The binder covers a surface made mostly of loops, flanked by short helices, on a ricin B lectin domain-containing protein from Orbiliaceae. It is a 69-residue minibinder that meets this surface with its own strands and loops. All structures and binding effects here are predicted, and none has been measured.

Target: MSFAPAQYYIYGSGPFANRTVSRSTIEDRSLFPKQIWLLSPGTQISFPWTVIKSDTGYVFQSRGASIGEDEEAVVAIINERWNTYIDWTVEPVQNDEDIYRIRTQDGKYWTIEEERGRAGNRIVLRNSGEGVQDFRIVRINTDLTEEEYEYAYHRTNHREHRGSGKGLDADPQSRFGYGKRQKTFCS

Starting binder: MRRRRLRLVRETETIEGEDYLYYYIVYEGDEDDDDAALAIILPFSDVFWFGDRRYRFEQARELLRRLNQ

In silico complex, binder last:
């Protein structure tokens, strides 16, 4: 079974079935990539995913940003000039119609990190079997409009390997600039 | 009124020796919180997202004006 170009919601599975996988409504204000979370229980707002087929896999987009990896975190690449998104492979889990695993082409899987963070549990990349890697991916019953498809397609035209524009110093948790950027207020 | 006002904040971030000018939306009073951005707006992008809706860059100020009424 394969995905059509459409919008989807992504949920955890098993004990996580009532929690969604999404960007947070509130994120750090830097230009660095934005963490993808298994959102905390009780979170009321999550965002759908736009999924389109590429030549070698699937491109996932959240709020217009394509999904890639930054130091083993699954992230939304909000700065189009960095062009570091990944073509994802989506594998069905046997006998379970809407349960899937999502991986890089070289076998690193979306995995729910055990440690809690600000918006929930981070989605990270690990080898097969190294944590909870099953997700329920549910199609929204509305096909993409031509405009939506063309927007998503244009965002995929700048394919690149991860990491070249993301190799800034700092450990993974401080790398996104929490408290480290100078701010200049305007308005 | 109990609804918090929204602010459009201009920011410059230096990455690998280059300066990037951009904007973010935040509730008034949260301007000093690095983790309170509701939207990030890049001037060179066609669109930005606020909530679950897409807007053109030039619409940002009018959007906030309407929401702050």
């Amino acid at each position: 079974m394969s995905f059509a170009p459409a919008q989807y919601y992504i949920y955890g599975s098993g004990p996580f079935a009532n929690r969604t996988v999404s960007r947070s409504t509130i994120e750090d204000r830097s230009l660095f990539p934005k963490q993808i979370w298994l959102l905390s229980p009780g979170t009321q707002i999550s965002f759908p995913w736009t999924v389109i087929k590429s030549d070698t896999g699937y491109v996932f987009q959240s709020r217009g940003a394509s999904i890639g990896e930054d130091e083993e975190a699954v992230v939304a690449i909000i700065n189009e000039r960095w062009n570091t998104y990944i073509d994802w492979t989506v594998e069905p889990v046997q006998n379970d119609e809407d349960i899937y695993r999502i991986r890089t082409q070289d076998g690193k899987y979306w995995t729910i990190e055990e440690e809690r963070g600000r918006a929930g549990n981070r989605i990270v990349l690990r080898n097969s079997g190294e944590g909870v890697q099953d997700f329920r991916i549910v199609r929204i019953n509305t096909d993409l409009t031509e405009e939506e498809y063309e927007y998503a397609y244009h965002r995929t035209n700048h394919r690149e390997h991860r990491g070249s524009g993301k190799g800034l110093d700092a450990d993974p948790q401080s790398r996104f600039g929490y408290g480290k950027r100078q701010k200049t207020f305007c308005s | 009124m109990r609804r918090r006002r929204l602010r459009l904040v201009r920011e410059t971030e230096t990455i690998e020796g280059e300066d990037y000018l951009y904007y973010y939306i935040v509730y008034e009073g949260d301007e000093d919180d690095d983790d309170a951005a509701l939207a990030i707006i890049l001037p060179f992008s066609d669109v930005f997202w606020f909530g679950d809706r897409r807007y053109r860059f030039e619409q940002a100020r009018e959007l906030l004006r309407r929401l702050n009424q």

## Step 1: V9I+E13Y+D35L

In the binder's first strand, Val9 rests on target Phe185, while Glu13 lies against target Ser30 and Arg181 and hydrogen-bonds to the Leu31 backbone. Loop residue Asp35 touches target Arg118. Carrying V9I+E13Y+D35L, the complex is predicted to be less stable than the starting one, so the swaps are dropped.

Ile9 meets target Lys183, Leu35 touches Asp28 and Arg118, and Tyr13 reaches Leu31 and Leu168 without the hydrogen bond. The binder shifts, pulling its Ile15 and Tyr20 off target Leu31. That looser packing may be the cost, though no single swap can be blamed.

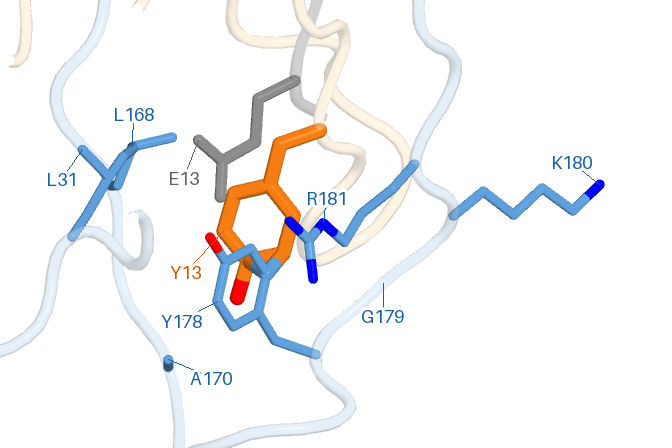
E13Y near target Leu31, Leu168 and Arg181, with the old side chain gray, the new one orange and target residues blue. Each close-up shows one of several predicted models, with close polar atoms joined by dashes; the description keeps to bonds found in a majority of the models.

## Step 2: E13Q

Binder Glu13 again starts against target Ser30, Leu31 and Arg181. With E13Q, predicted binding rises, and this becomes the best design so far.

Gln13 leaves Arg181 but keeps Ser30 and the hydrogen bond to Leu31, while binder Asp34 gains a salt bridge to Arg181. A backbone partner needs no charge, so a neutral amide probably does this job at a lower cost in shed water.

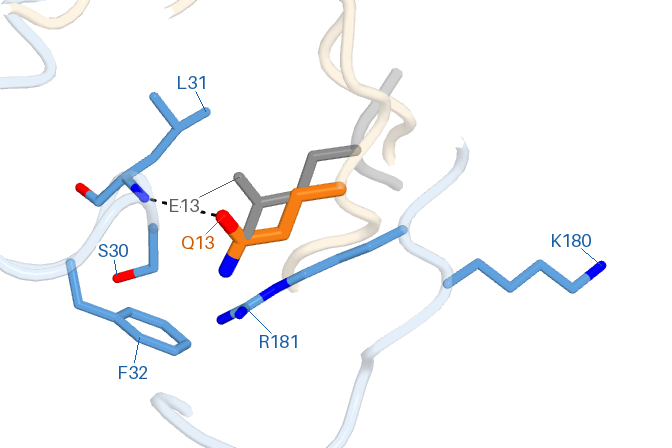
E13Q with target Ser30, Leu31 and Arg181.

## Step 3: L38Y

Leu38, in the binder's third strand, hydrogen-bonds through its backbone to target Arg63. The computed effect of L38Y on binding is negative, and leucine stays.

Tyr38 leans on target Ile26 instead. Binder Ile15 also loses target Trp82, and binder Arg54 its salt bridge to Glu147, suggesting that the larger ring disturbs the fit well beyond itself.

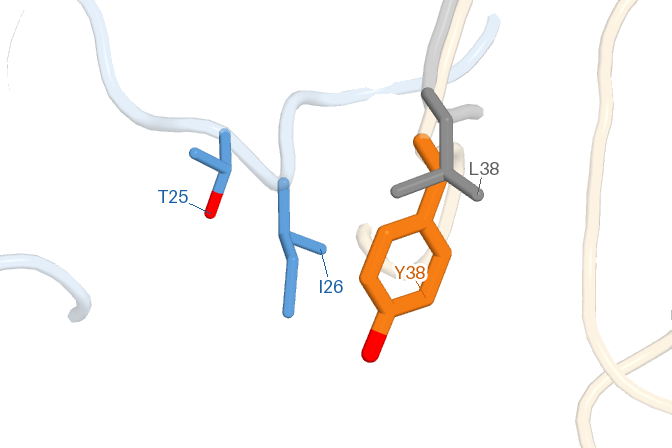
L38Y with target Thr25 and Ile26.

## Step 4: E16K

Glu16, in a binder loop, only grazes target Ser174. Following E16K, the modelled complex shows essentially unchanged binding, and the swap is not kept.

Lys16 forms hydrogen bonds with target Arg81, but the binder shifts and its Arg54 parts from target Glu147. Gains and losses may simply cancel.

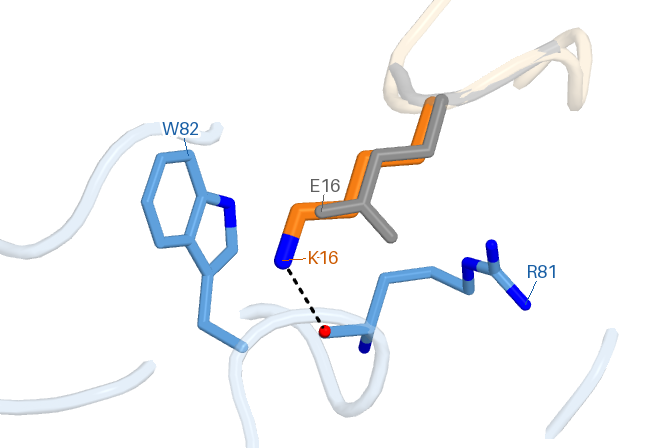
E16K with target Arg81 and Trp82, the old binder laid onto the new pose.

## Step 5: D32Y+G51Y

Both positions are in binder loops: Asp32 pairs with target Lys183, and the Gly51 backbone hydrogen-bonds to target Arg63. Variant D32Y+G51Y gives a loss in predicted affinity and is set aside.

Tyr32 just brushes target Arg29, and Tyr51 lies on Thr25 and Ile45. The binder moves, its Ile15 and Leu42 losing their hydrophobic partners. Either ring could be responsible, since each replaces a polar link with bulk.

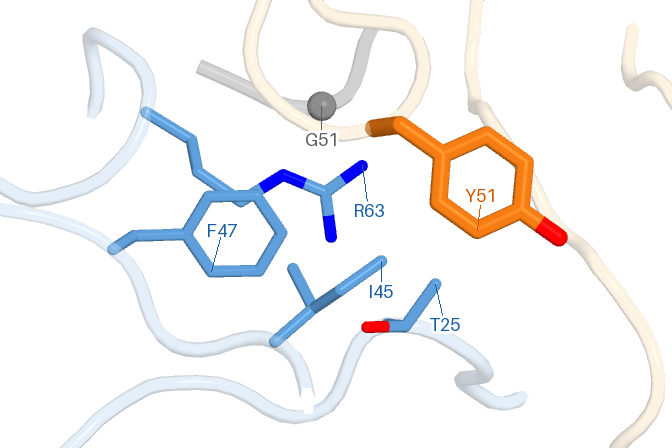
G51Y with target Thr25, Ile45, Phe47 and Arg63.

## Step 6: L6V+R7H+Y22F

Binder Leu6 has no lasting contact, and Arg7 skims the target's C-terminus. Tyr22, in the second strand, covers target Arg29 and Leu31 and hydrogen-bonds to the Arg29 backbone. With L6V+R7H+Y22F, predicted binding is about the same, and none is retained.

Val6 and His7 sit free, while Phe22, lacking the hydroxyl, keeps only Leu31. In the shifted pose, the backbones of binder Asp30 and Asp33 bond to Arg29, perhaps compensating.

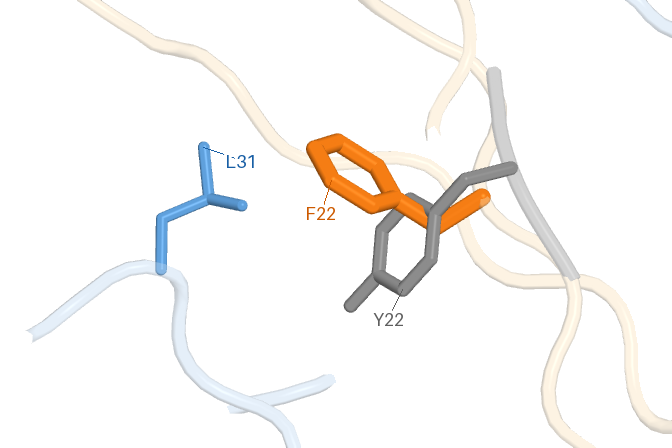
Y22F with target Leu31, the old binder laid onto the new pose.

## Step 7: I15V+E16K+D35N

Binder Ile15 sits on target Phe32 and Trp82, Glu16 grazes Ser174, and Asp35 now forms a salt bridge with Arg118. Carrying I15V+E16K+D35N, the modelled complex appears more stable than the best design so far, and all three go forward.

Val15 keeps both aromatic partners, Lys16 holds nothing steadily, and Asn35 stays on Arg118, hydrogen-bonding through its backbone. E16K alone was neutral, which hints at the other swaps or the combination, but the contacts do not explain the gain.

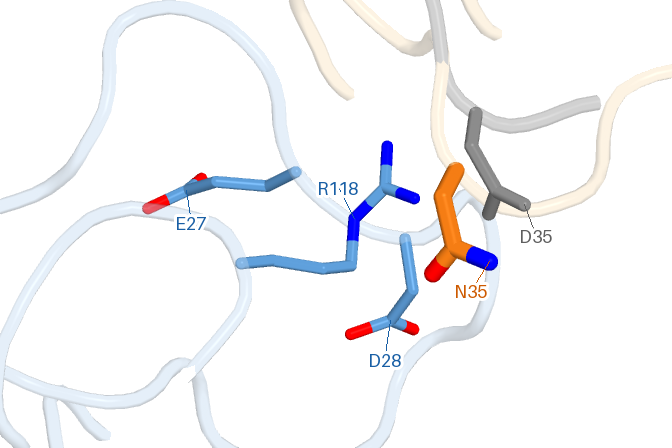
D35N with target Glu27, Asp28 and Arg118.

## Step 8: E11K

Glu11, in the binder's first strand, forms a salt bridge with target Arg181. Given E11K, predicted binding drops sharply, so glutamate stays.

Lys11 finds no partner, the binder shifts, and its Val9 and Asp32 both lose target Lys183. A positive charge facing this basic stretch is probably repelled.

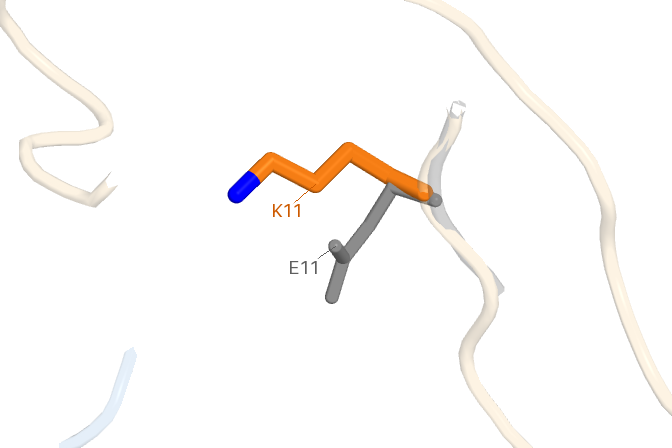
E11K, the old binder laid onto the new pose, with no target residue close enough to draw.

## Step 9: R7W

Binder Arg7 now touches target Phe185 and hydrogen-bonds to Ser187. The predicted effect of R7W is neutral, and it is not adopted.

Trp7 keeps Phe185 but loses the hydrogen bond. Histidine was also tolerated in step 6, so this edge position seems to matter little.

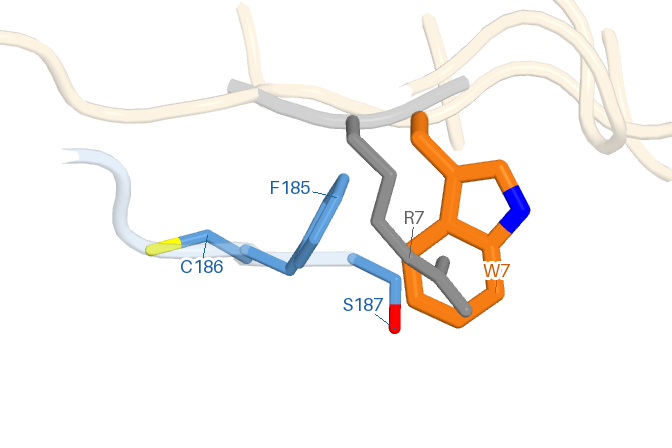
R7W with target Phe185, Cys186 and Ser187.

## Step 10: F44E+F50Q

Phe44, in a binder loop, lies against target Glu80 and Arg81, while Phe50, in the fourth strand, only brushes Arg63. Following F44E+F50Q, the complex shows badly impaired binding in the prediction, and the pair is discarded.

Neither new side chain holds the target. The binder shifts, its Ala36 losing a backbone bond to target Glu27 and its Trp49 losing Gly64 and Tyr151. Phe50 may have been bracing its neighbor Trp49, although this pair cannot show that.

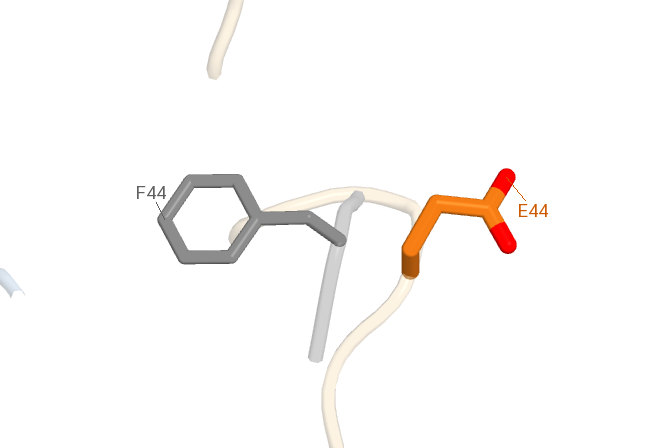
F44E, the old binder laid onto the new pose, with no target residue within drawing range.

## Step 11: F44E+R54M

Binder Phe44 again starts on target Glu80 and Arg81. Arg54, in the fifth strand, lies along target Tyr151 and pairs with Glu147. Variant F44E+R54M gives a gain in predicted affinity and becomes the best design so far.

This time Glu44 forms a salt bridge with Arg81. Met54 nestles against Glu147, Glu148 and Tyr151 on the target helix, while binder Arg53 and Arg56 pair with Glu148 and Glu147. This closer fit apparently outweighs the loss of binder Glu11's bridge to Arg181 as the pose shifts. Neither swap is isolated, but F44E can evidently be accommodated, which casts suspicion on F50Q in step 10.

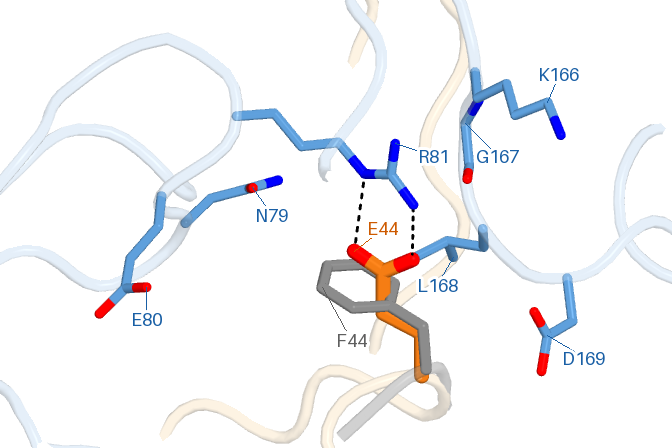
F44E with target Asn79, Glu80 and Arg81.

## Step 12: N35R

Binder Asn35 rests against target Arg118. With N35R, predicted binding suffers, and asparagine stays.

Arg35 puts its positive charge beside that of Arg118, and binder Ala36 loses its backbone bond to target Glu27. Repulsion probably unsettles this loop, and Glu11 regaining target Arg181 does not make up for it.

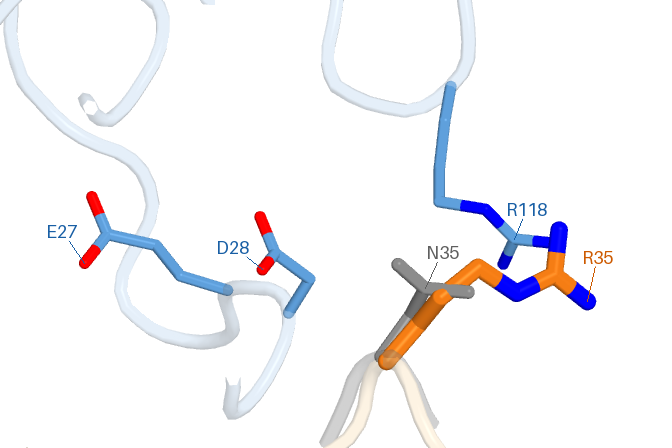
N35R with target Glu27, Asp28 and Arg118, the old binder laid onto the new pose.

## Step 13: Y24F+R61A

Tyr24, in the binder's second strand, lies on target Arg29 and hydrogen-bonds to it. Arg61, in the binder's helix, skims target Lys183 and Phe185. Carrying Y24F+R61A, the modelled complex appears about as stable as the best design so far, which stands.

The pose shifts and Ala61 is out of contact, but Phe24 still covers Arg29. The ring seems to matter more than its hydroxyl.

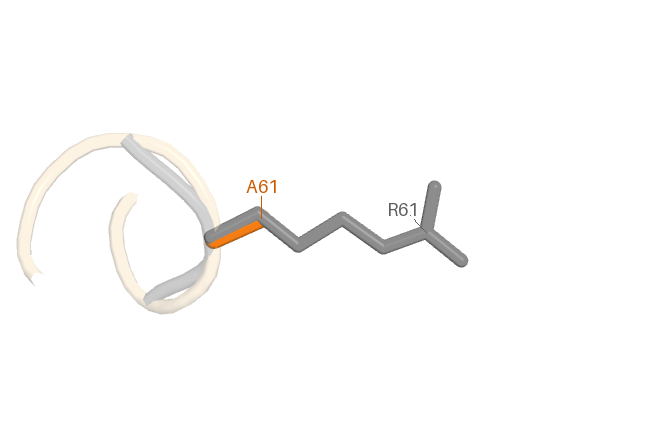
R61A, the old binder laid onto the new pose, with no target residue near enough to show.

## Step 14: R10F

Binder Arg10 makes only glancing contact with target Gln182. Given R10F, predicted binding stays level, and the swap is left behind.

Phe10 finds no partner, and in the shifted pose binder Tyr22 no longer lies against target Arg29. Position 10 probably contributes little with either side chain.

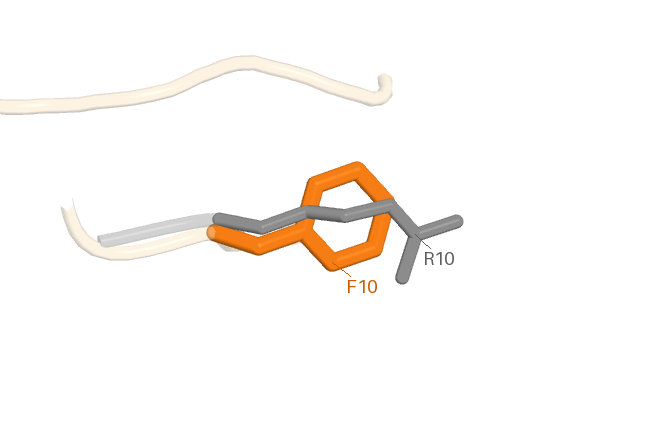
R10F, the old binder laid onto the new pose, with no target residue close enough to draw.

## Step 15: Q13W+W49G+F50W

Binder Gln13 holds target Ser30 and Leu31, Trp49 spans target Arg63, Gly64 and Glu148, and Phe50 brushes Arg63. The computed effect of Q13W+W49G+F50W is strongly negative, and the swaps are dropped.

The binder cannot be placed reliably, so no new contacts can be read. Removing the Trp49 ring is a plausible cause, but so is crowding at position 13 or 50.

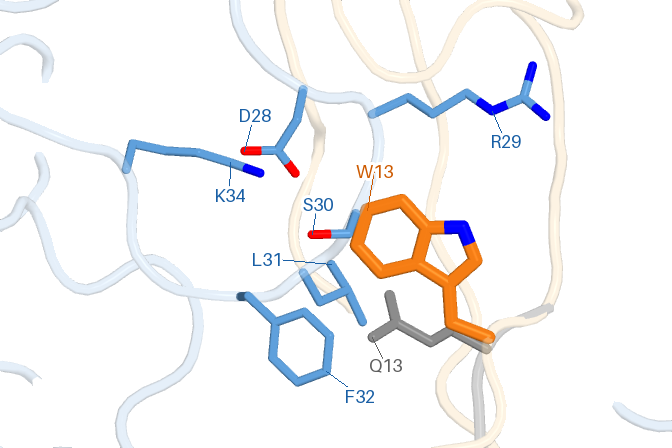
Q13W with target Arg29, Ser30, Leu31 and Phe32, the variant laid onto the earlier design's pose.

## What this target wants

The best design overall comes from step 11 and carries E13Q+I15V+E16K+D35N+F44E+R54M. Its interface is modelled with confidence, and it is predicted to bind far better than the start.

Final binder: MRRRRLRLVRETQTVKGEDYLYYYIVYEGDEDDDNAALAIILPESDVFWFGDRMYRFEQARELLRRLNQ

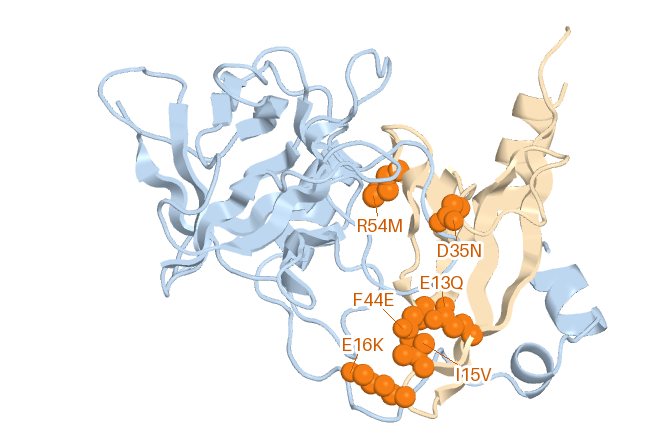
The whole final complex, target pale blue and binder pale orange, with side chains that differ from the start as orange spheres.

The predictions favor a binder gathered around the target loop from Glu27 to Leu31. Rings at binder positions 22 and 24, with Ile40, cover target Arg29, and Asp34 pairs with its charge. The Ala36 and Ala37 backbones bond to target Glu27. Binder Tyr20 and Leu42 cover target Leu31, and Val15 meets Trp82. Neutral amides suit binder positions 13 and 35.

The modelled interface also rests on binder Trp49 over target Arg63 and Gly64, and on Met54 against the target helix, flanked by Arg53 and Arg56 facing its glutamates. Binder Glu44, adopted together with Met54, answers target Arg81.

The predictions argue against positive charge at binder positions 11 and 35, and against tyrosine at 38. Less certainly, because those swaps came in groups, they disfavor large rings at 13, 32 and 51 and replacing Trp49 or Phe50. Binder positions 7, 10 and 61 appear to offer little gain.